# Antibody Fv design against the N-terminal domain of DjlA

## Target and site

The target was a gammaproteobacterial protein containing the N-terminal domain of the co-chaperone DjlA, and the binder was an antibody Fv.

Target sequence: MSIASLSGILKIFSGSEPSAEEQAQLAKEVMLMTLARATASDTNIKDIEIEKVREVLLARTGDDFSSSEIRVAANSELYEKAPLDKYLSTSAKQMSSADRVSIAQALAEVIQADGRVSNPEINFFNACVSALGITAAELMGLNGES

Starting Fv: VH: QVQLQESGAELVRPGASVKLSCKASGYTSTRNVFNWVKQRPGQGLEWIGNIATSNGKTNYNQKFKDKATLTVDKSSNTAYIQLSSPTSEDSAVYYCTRLLYLIMYWGQGTTLTVSA VL: DIQLTQSPALMSASPGEKVTMTCSASSSDIVIYWYQQKPRSSPKPWIYLTSFLASGVPARFSGSGSGTSYSLTISSMEAEDAATYYCQQNSDYPPTFGGGTKLELK

Predicted complex (target, then binder):
């Protein structure tokens, strides 16, 4: 099984049922898809380095994805059928609140890695958060501000 | 709970180098970017620079490049600012800040007084 | 450098009044943060990413804007809102702050 192929997401979007193995890995697939997509040239996001994506993915998933695996995920045939937000919203129905928030945290870590945040990065982040159904309260609670 | 604990108030003579610290705690990520911000009494806020704990990379405001030196201790998650040849113009509150999940958090500030 | 100009520098408002302060940027494609600072305290995150309220900020506060023009609004002034408010951009180096708007209770 290769998480970089996004097979669980592909099955969910096509109306097929993922295997038990694929269902167990779905949050990792969605995290890989989201972070990898942030590196794609057509997202108009500056200077997100694949190596920072690898580091965050290793820390949060335990898996060390190669640069080629991330590039494959970033250019997956999924995006030929529908935009990223459609895949995220469909997958969100199958994930816990904790899994969905963890994905947003991982994306935030990638975006803020150089100590600044640009407007295109924020637009991408907000689109993903919205598609995942994450509330502002959920994000704020994880920052420990309450 | 995000916590930035800055070192205590300092009183120094002009020219005596001083080093302030900022320790991040309550969150265990080793990927931090620490910023330093200066505020003189009754005045606004000035960004001094930042440093990434992952690789020690720094960015400096040109105004402070010859005044401040930023370092980190990655193992203790602690950032430092060293001010060279302090003058009365360096008397201020020095804040450390960090960006966590797209929110900027501030330490309590360290008051530095450079005596006449 | 991206310059942030806050207006007005000083204002007063009576309880219940609507308050609006502005932050004008010398460049577009930025994201604005707002901080509240009371005497002898560090700045507190108040509004991040232009329009999201930080934890514990009363719902009477809002942030808006795009391009080069941004604002912080209080729908109904309360005594505890008296403070100095700073805007900041952290989208391009060096990060810069506005000069602040001091809001006093009338």
């Amino acid at each position: 099984m290769s998480i970089a192929s996004l097979s669980g997401i592909l099955k969910i979007f096509s109306g097929s049922e993922p295997s038990a193995e694929e269902q167990a890995q779905l949050a990792k697939e969605v995290m890989l898809m989201t972070l990898a997509r942030a590196t794609a040239s057509d997202t108009n996001i500056k200077d997100i380095e694949i190596e920072k994506v690898r580091e965050v993915l290793l820390a949060r998933t335990g898996d060390d994805f190669s640069s080629s695996e991330i590039r494959v995920a970033a250019n997956s045939e999924l995006y030929e059928k529908a935009p990223l937000d459609k895949y995220l919203s469909t997958s969100a129905k199958q994930m816990s609140s904790a899994d969905r928030v963890s994905i947003a945290q991982a994306l935030a870590e990638v975006i803020q890695a150089d100590g600044r945040v640009s407007n295109p990065e924020i637009n991408f982040f907000n689109a993903c958060v919205s598609a995942l159904g994450i509330t502002a309260a959920e994000l704020m609670g994880l920052n420990g501000e309450s | 709970q995000v916590q930035l604990q800055e070192s205590g108030a300092e009183l120094v003579r002009p020219g005596a180098s001083v080093k302030l610290s900022c320790k991040a705690s309550g969150y265990t990520s080793t990927r931090n970017v620490f910023n330093w911000v200066k505020q003189r009494p009754g005045q606004g806020l000035e960004w001094i620079g930042n440093i990434a704990t992952s690789n020690g990379k720094t960015n400096y405001n040109q105004k402070f490049k010859d005044k401040a030196t930023l370092t980190v201790d990655k193992s203790s998650n602690t950032a430092y600012i060293q001010l060279s040849s302090p003058t009365s113009e360096d008397s201020a509150v020095y804040y450390c800040t960090r960006l966590l999940y797209l929110i900027m958090y501030w330490g309590q500030g360290t008051t530095l007084t450079v005596s006449a | 450098d991206i310059q942030l100009t806050q207006s007005p520098a000083l204002m007063s408002a009576s309880p219940g009044e609507k308050v609006t302060m502005t932050c004008s940027a010398s460049s577009s494609d930025i994201v604005i943060y707002w901080y509240q600072q009371k005497p002898r305290s560090s700045p507190k995150p108040w509004i991040y990413l232009t329009s999201f309220l930080a934890s514990g900020v009363p719902a009477r506060f809002s942030g808006s804007g795009s391009g080069t023009s941004y604002s912080l609004t209080i729908s109904s002034m309360e005594a505890e809102d008296a403070a100095t408010y700073y805007c900041q951009q952290n989208s391009d180096y060096p990060p810069t702050f506005g000069g602040g708007t001091k809001l006093e209770l009338k």

The site comprised a loop from D114 to S118 and the helical surfaces around it. These contributed K52 to R60, Q105 to A113, N119 to N126 and a stretch including L139 and M140, mixing nonpolar patches with charged and amide side chains.

All structures and binding effects described here were computed, and would need to be confirmed by experiment. Binder residues carry the prefix H: (heavy chain) or L: (light chain), and unprefixed residues belong to the target. Numbering runs sequentially along each chain and follows no antibody convention. In each round, edits chosen by a script were applied to the best design so far, called the template, and the result was compared with it. The starting Fv could not be placed on the target with confidence.

## CDR-H3 and the other binding loops

Round 1 combined H:L102W in CDR-H3 with L:S55N in CDR-L2, and the variant ranked lower than the template. Tryptophan put a large, rigid ring system in place of a leucine, while asparagine lengthened a small polar side chain. Neither design had a dependable binding mode, so the decline could not be traced to a contact or to either edit.

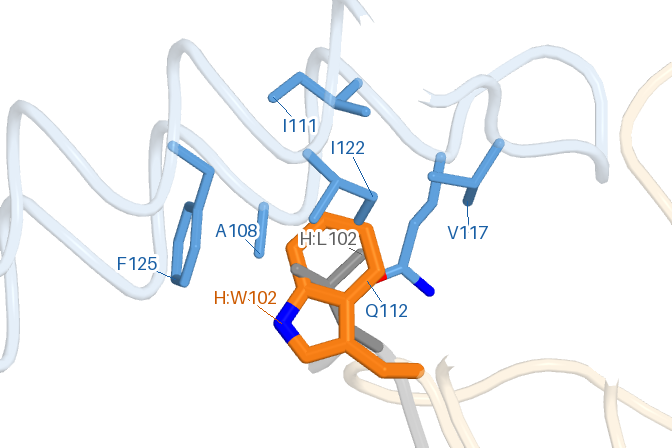
H:L102W is shown with A108, I111, Q112, V117, I122 and F125, with the old side chain in gray, the new one in orange and target residues in blue. Dashes in these pictures mark polar contacts in a single prediction; the text follows the consensus of the predictions, so the two can differ.

In round 2, H:R31H in CDR-H1 and H:Y101L in CDR-H3 gave a design that was predicted to bind more weakly. The first edit replaced a long, positively charged side chain with a shorter, mostly neutral ring, and the second removed an aromatic ring and its hydroxyl. Placement on the target remained uncertain, leaving the cause unresolved.

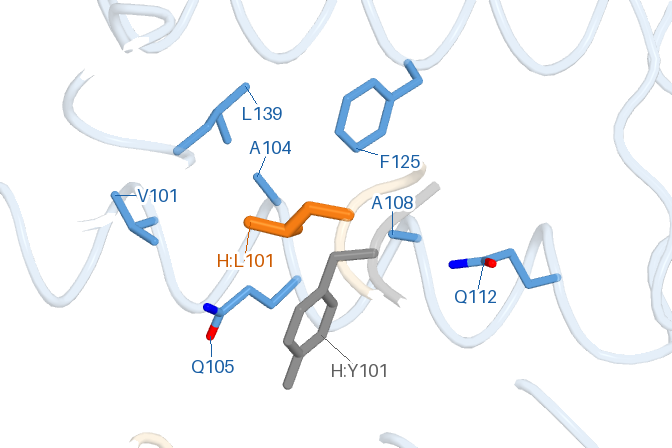
H:Y101L is shown with target residues including Q105, A108, Q112, F125 and L139.

Round 3 introduced H:L100T and H:L102V, and this design was also expected to be a weaker binder. Both edits exchanged a CDR-H3 leucine for a shorter, beta-branched residue. The loop may have lost useful nonpolar reach, although no reliable model of the complex was available to support that inference.

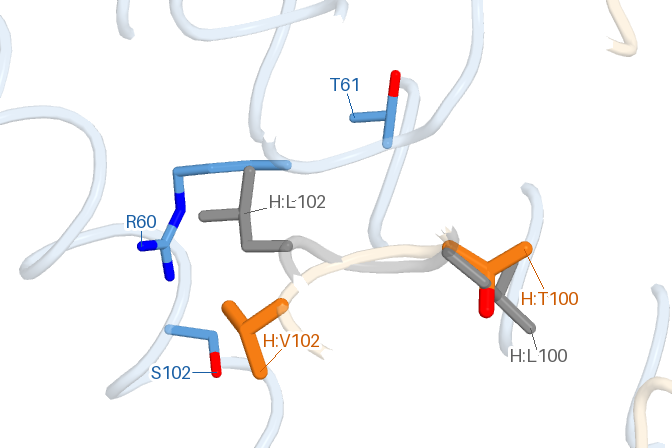
H:L100T and H:L102V are shown with R60, T61 and S102, with the old binder superimposed on the new pose.

Round 4 tested L:I30V in CDR-L1, which left the ranking essentially unchanged. The edit removed one carbon from a branched hydrophobic side chain and did not settle how the Fv sat on the target. The starting design remained the template.

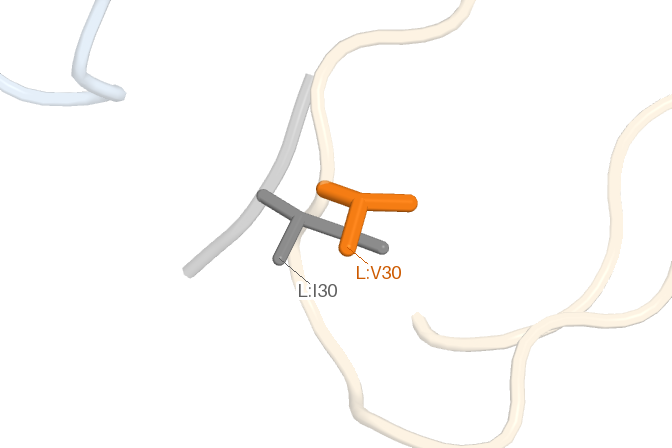
L:I30V is shown alone, as no target residue was close enough to draw.

Round 5 made the same substitution in CDR-H3, H:I103V, and the variant ranked higher. The complex could now be modelled well enough to read its contacts, yet H:V103 had no persistent contact with the target. The gain belonged to this single edit and may have been indirect, for example through the conformation of the loop. This design became the template.

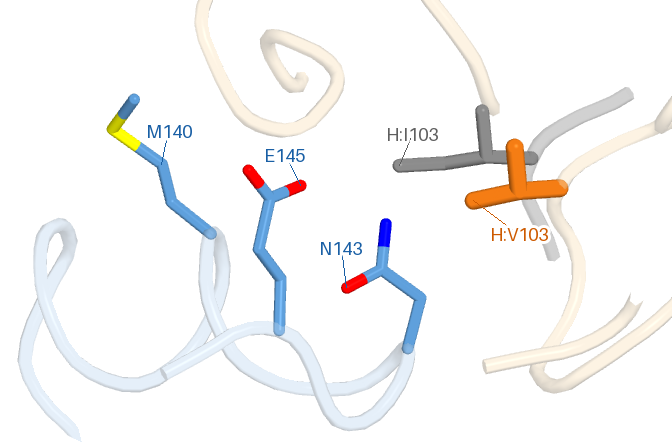
H:I103V is shown with M140, N143 and E145.

## CDR-H1 and the light-chain loops

Round 6 paired H:R31I with L:F52K in CDR-L2, and the design was predicted to bind much more tightly. H:R31 had lain against E55 and formed a salt bridge with it, but this held its positive charge close to that of K52. H:I31 rested against K52 and A113 instead, suggesting that a neutral, nonpolar side chain suited this spot despite the loss of the salt bridge. On the light chain, L:F52 had made van der Waals contact with N126 and L139. L:K52 kept the L139 contact and hydrogen-bonded to N126, as befits a side chain with a hydrocarbon stem and a polar tip.

Elsewhere, H:S29 reached E109 and L:V31 reached S118, while H:V33 and H:L99 drew away from G115 and H:Y101 lost a hydrogen bond to E109. The large gain could not be apportioned between the edits, and both were carried forward.

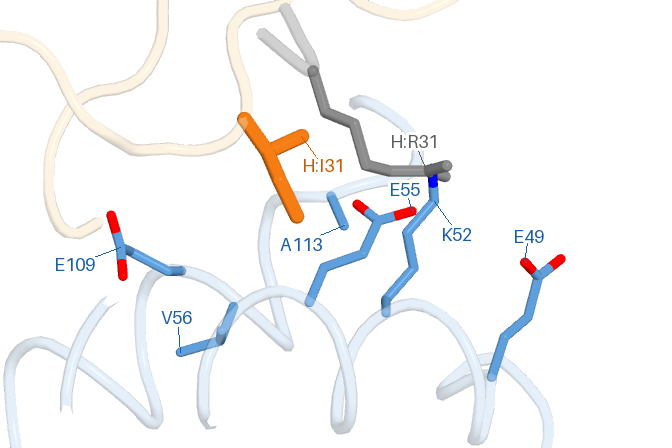
H:R31I is shown with E49, K52, E55, V56, E109 and A113.

In round 7, the adjacent CDR-H1 edits H:N32D and H:V33I yielded a design expected to be a stronger binder. H:V33 had only grazed A113 and G115, whereas the longer H:I33 settled against D114 at the start of the target loop. Position H:32 made no lasting contact as either asparagine or aspartate. Closer packing by the isoleucine was the visible explanation, but an indirect effect of the aspartate could not be excluded. Both edits entered the template.

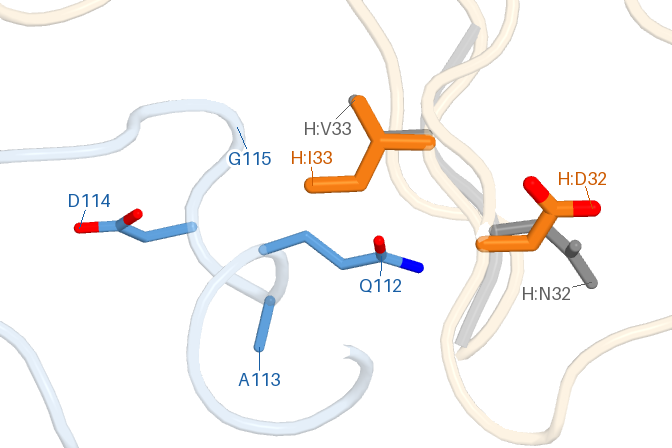
H:N32D and H:V33I are shown with Q112, A113, D114 and G115.

Round 8 combined H:M104P in CDR-H3 with L:P95H in CDR-L3, and the result ranked higher. L:P95 had not engaged the target and had no hydrogen-bond donor to offer. L:H95 formed a hydrogen bond to the backbone of G115, which the absence of a side chain on glycine leaves accessible. Position H:104 had no stable contact before or after, although proline may have constrained the loop.

The heavy-chain contacts also shifted. H:T30 gained contact with V56 and a backbone hydrogen bond to E109, and H:I31 came against E109. H:Y101 gave up a backbone hydrogen bond to Q112 and its contacts with L142 and N143. The edits were not tested separately, and both were retained.

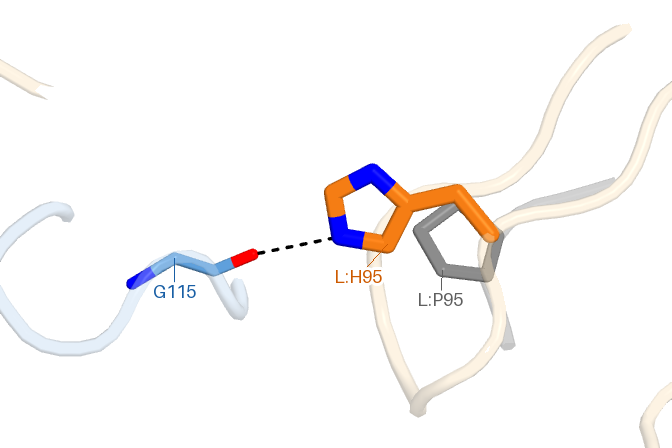
L:P95H is shown with G115.

## The helical surfaces and the V117 region

Round 9 tested H:L102F alone, with no appreciable change in predicted binding. H:L102 had occupied a hydrophobic patch formed by A108, V117, I122 and F125, with a backbone hydrogen bond to Q112. Phenylalanine preserved these interactions and extended its packing to I111 and Q112, and H:Y101 regained its backbone hydrogen bond to Q112. However, H:I33 lost D114, L:V31 lost S118 and L:N90 lost V117. The patch evidently had room for the ring, but losses along the target loop may have offset the fuller packing. The template kept leucine.

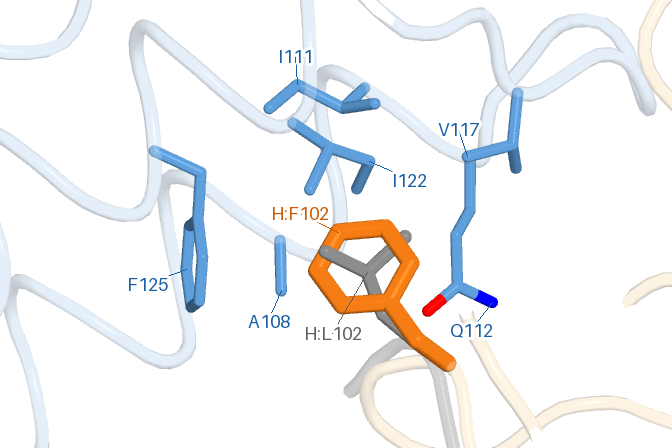
H:L102F is shown with A108, I111, Q112, V117, I122 and F125.

With L:L49G in CDR-L2 and L:S91E in CDR-L3, the round 10 design ranked about level with the template. Glycine removed the contact that L:L49 had made with I122. L:S91 had hydrogen-bonded to the V117 backbone, whereas L:E91 made a backbone hydrogen bond to R116 and lay against S118. The hydrogen bonds from H:Y101 to R60 and from L:D29 to N119 also disappeared, as did the contact between L:V31 and V117. These losses did not readily explain the neutral result, and neither edit was kept.

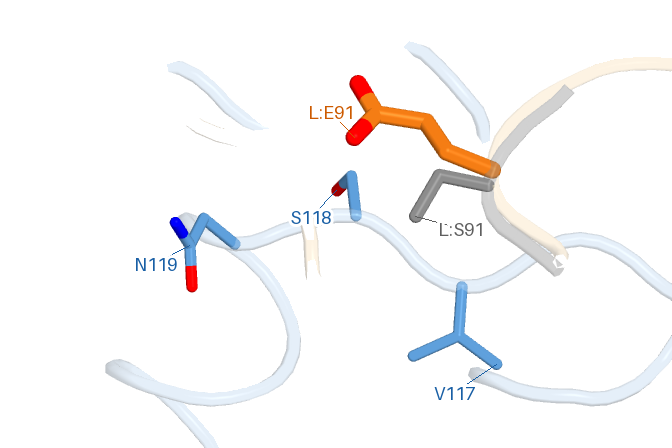
L:S91E is shown with V117, S118 and N119.

Round 11 revisited H:L102F together with H:N55D in CDR-H2, and predicted binding was again about the same. H:N55 had been at the limit of contact with K52, and the negatively charged H:D55 formed a salt bridge with it. H:F102 repeated its added contacts with I111 and Q112, and H:Y101 again bonded to Q112, while L:V31 lost S118 and L:N90 lost V117. Since H:L102F had been neutral alone, the salt bridge appeared to add little, possibly because pairing charges at an interface edge only just repays the loss of their hydration. The template was unchanged.

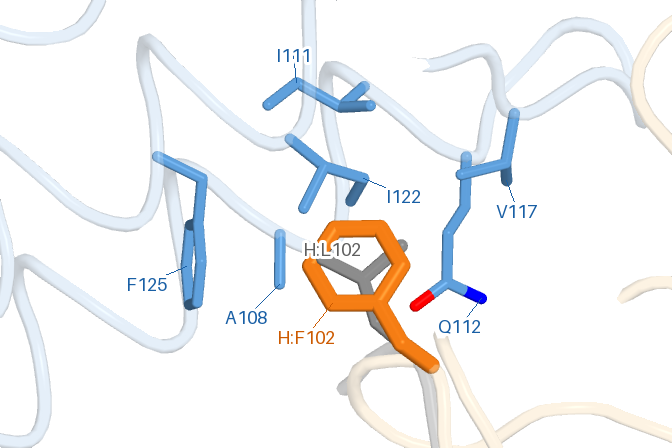
H:L102F is shown in the round 11 design with A108, I111, Q112, V117, I122 and F125.

Round 12 introduced H:S29N and H:L100M, and the variant ranked neither clearly higher nor lower. H:S29 had hydrogen-bonded to E109, but H:N29 merely brushed it, and H:T30 and H:I31 also lost their interactions with that glutamate. H:M100 lay against M140 as the leucine had, consistent with their similar size and hydrophobicity, and H:L102 gained contact with I111. The looser hold on E109 was either inexpensive or compensated. Neither edit was adopted.

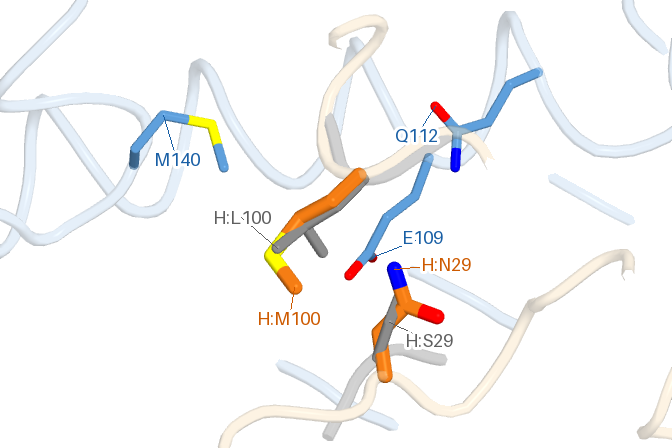
H:S29N and H:L100M are shown with E109, Q112 and M140.

In round 13, the CDR-L1 edits L:D29F and L:V31I produced a design expected to bind about as tightly as the template. The hydrogen bond between L:D29 and N119 joined their main chains, so it survived the change to phenylalanine, whose ring added a contact with P120. L:I31 met the same residues as the valine had: V117, S118, N119 and I122. The extra nonpolar surface brought no evident benefit and was not carried forward.

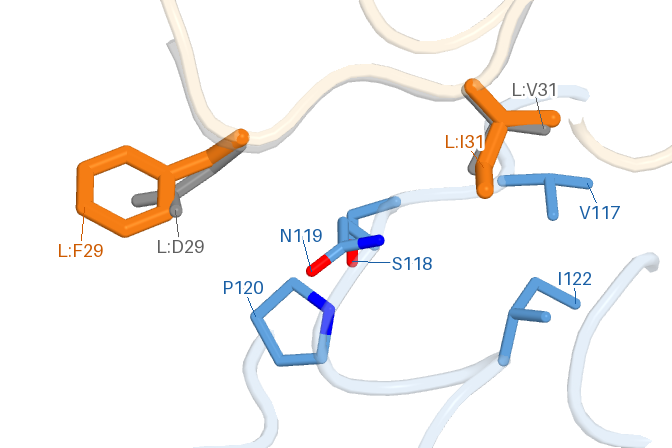
L:D29F and L:V31I are shown with V117, S118, N119, P120 and I122.

## CDR-H3 and CDR-L3

Round 14 combined H:Y101S with L:H95Q, and the design was predicted to bind more weakly. H:Y101 had spanned Q105, A108, E109, L139 and M140 while hydrogen-bonding to R60. The much smaller serine made none of these interactions, and instead touched L142 and hydrogen-bonded to N143. L:Q95 kept only a marginal contact with G115 in place of the histidine's hydrogen bond.

H:L100 gained interactions with N143 and H:I31 returned to K52, but H:T30 lost V56 and both H:T30 and H:I31 lost E109. Removing the broad tyrosine footprint was a plausible cause of the decline, although the light-chain edit may have contributed. Both edits were discarded.

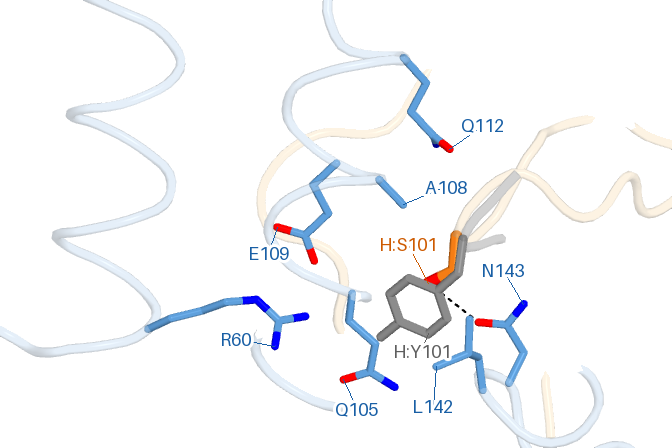
H:Y101S is shown with R60, Q105, A108, E109, Q112, L142 and N143.

Round 15 tested H:L100F with L:H95R, and the variant ranked far lower. H:L100 had sat firmly against M140, whereas H:F100 scarcely reached it. L:R95 preserved the hydrogen bond to the G115 backbone but brought a long, positively charged side chain into the neighborhood of R116. In CDR-H1, H:T30 and H:I31 both lost V56, and H:T30 lost its backbone hydrogen bond to E109. A poorly fitting ring, charge repulsion or both may have displaced the Fv, but the paired edits could not distinguish these explanations. Neither was retained.

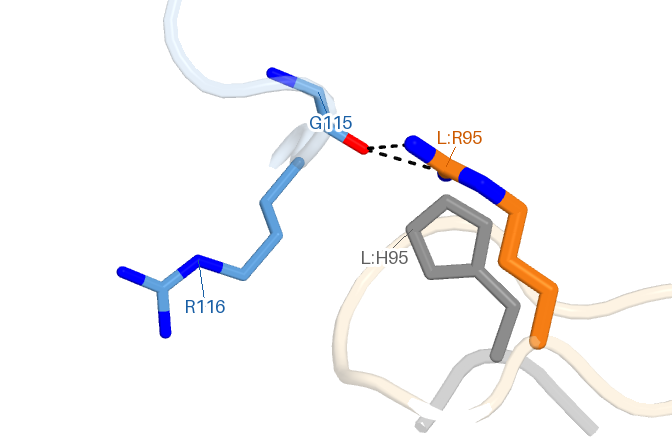
L:H95R is shown with G115 and R116.

## The assembled interface

The best design overall was the template from round 8, carrying H:R31I, H:N32D, H:V33I, H:I103V, H:M104P, L:F52K and L:P95H. It was predicted to bind far more tightly than the starting Fv, and its interface was modelled with confidence.

Final Fv: VH: QVQLQESGAELVRPGASVKLSCKASGYTSTIDIFNWVKQRPGQGLEWIGNIATSNGKTNYNQKFKDKATLTVDKSSNTAYIQLSSPTSEDSAVYYCTRLLYLVPYWGQGTTLTVSA VL: DIQLTQSPALMSASPGEKVTMTCSASSSDIVIYWYQQKPRSSPKPWIYLTSKLASGVPARFSGSGSGTSYSLTISSMEAEDAATYYCQQNSDYPHTFGGGTKLELK

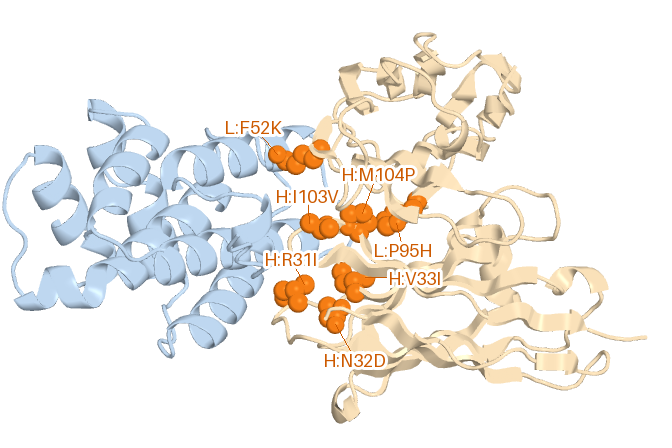
The whole final complex is shown with the target in pale blue, the binder in pale orange and the side chains that differ from the start as orange spheres.

The predictions favored a largely hydrophobic CDR-H3 laid across the target helices. Tyrosine at H:101 supplied both a broad ring and a hydrogen bond to R60. Leucine or phenylalanine at H:102 filled the patch formed by A108, V117, I122 and F125, while the backbone at H:99 and H:102 bonded to Q112. M140 was covered by leucine at H:100, where methionine was also tolerated, together with H:V103 and H:Y105. Valine was preferred to isoleucine at H:103.

In CDR-H1, the favored design placed isoleucines at H:31, against V56, E109 and A113, and at H:33, against A113 and D114, while H:S29 and H:T30 hydrogen-bonded to E109. The light chain followed the backbone from D114 to N119 with hydrogen bonds from L:Y93, L:H95, L:N90, L:S91 and L:D29. Valine or isoleucine at L:31 provided packing beside this stretch, and lysine at L:52 offered a polar tip to N126.

The predictions argued against arginine at H:31 near K52, leucine or serine at H:101, tryptophan or valine at H:102, threonine or phenylalanine at H:100, and glutamine or arginine at L:95. Each of these was compared only alongside another edit, so none was shown to be unfavorable on its own. Added contacts were not sufficient either, as neither a salt bridge to K52 nor a ring against P120 came with an improvement in predicted binding.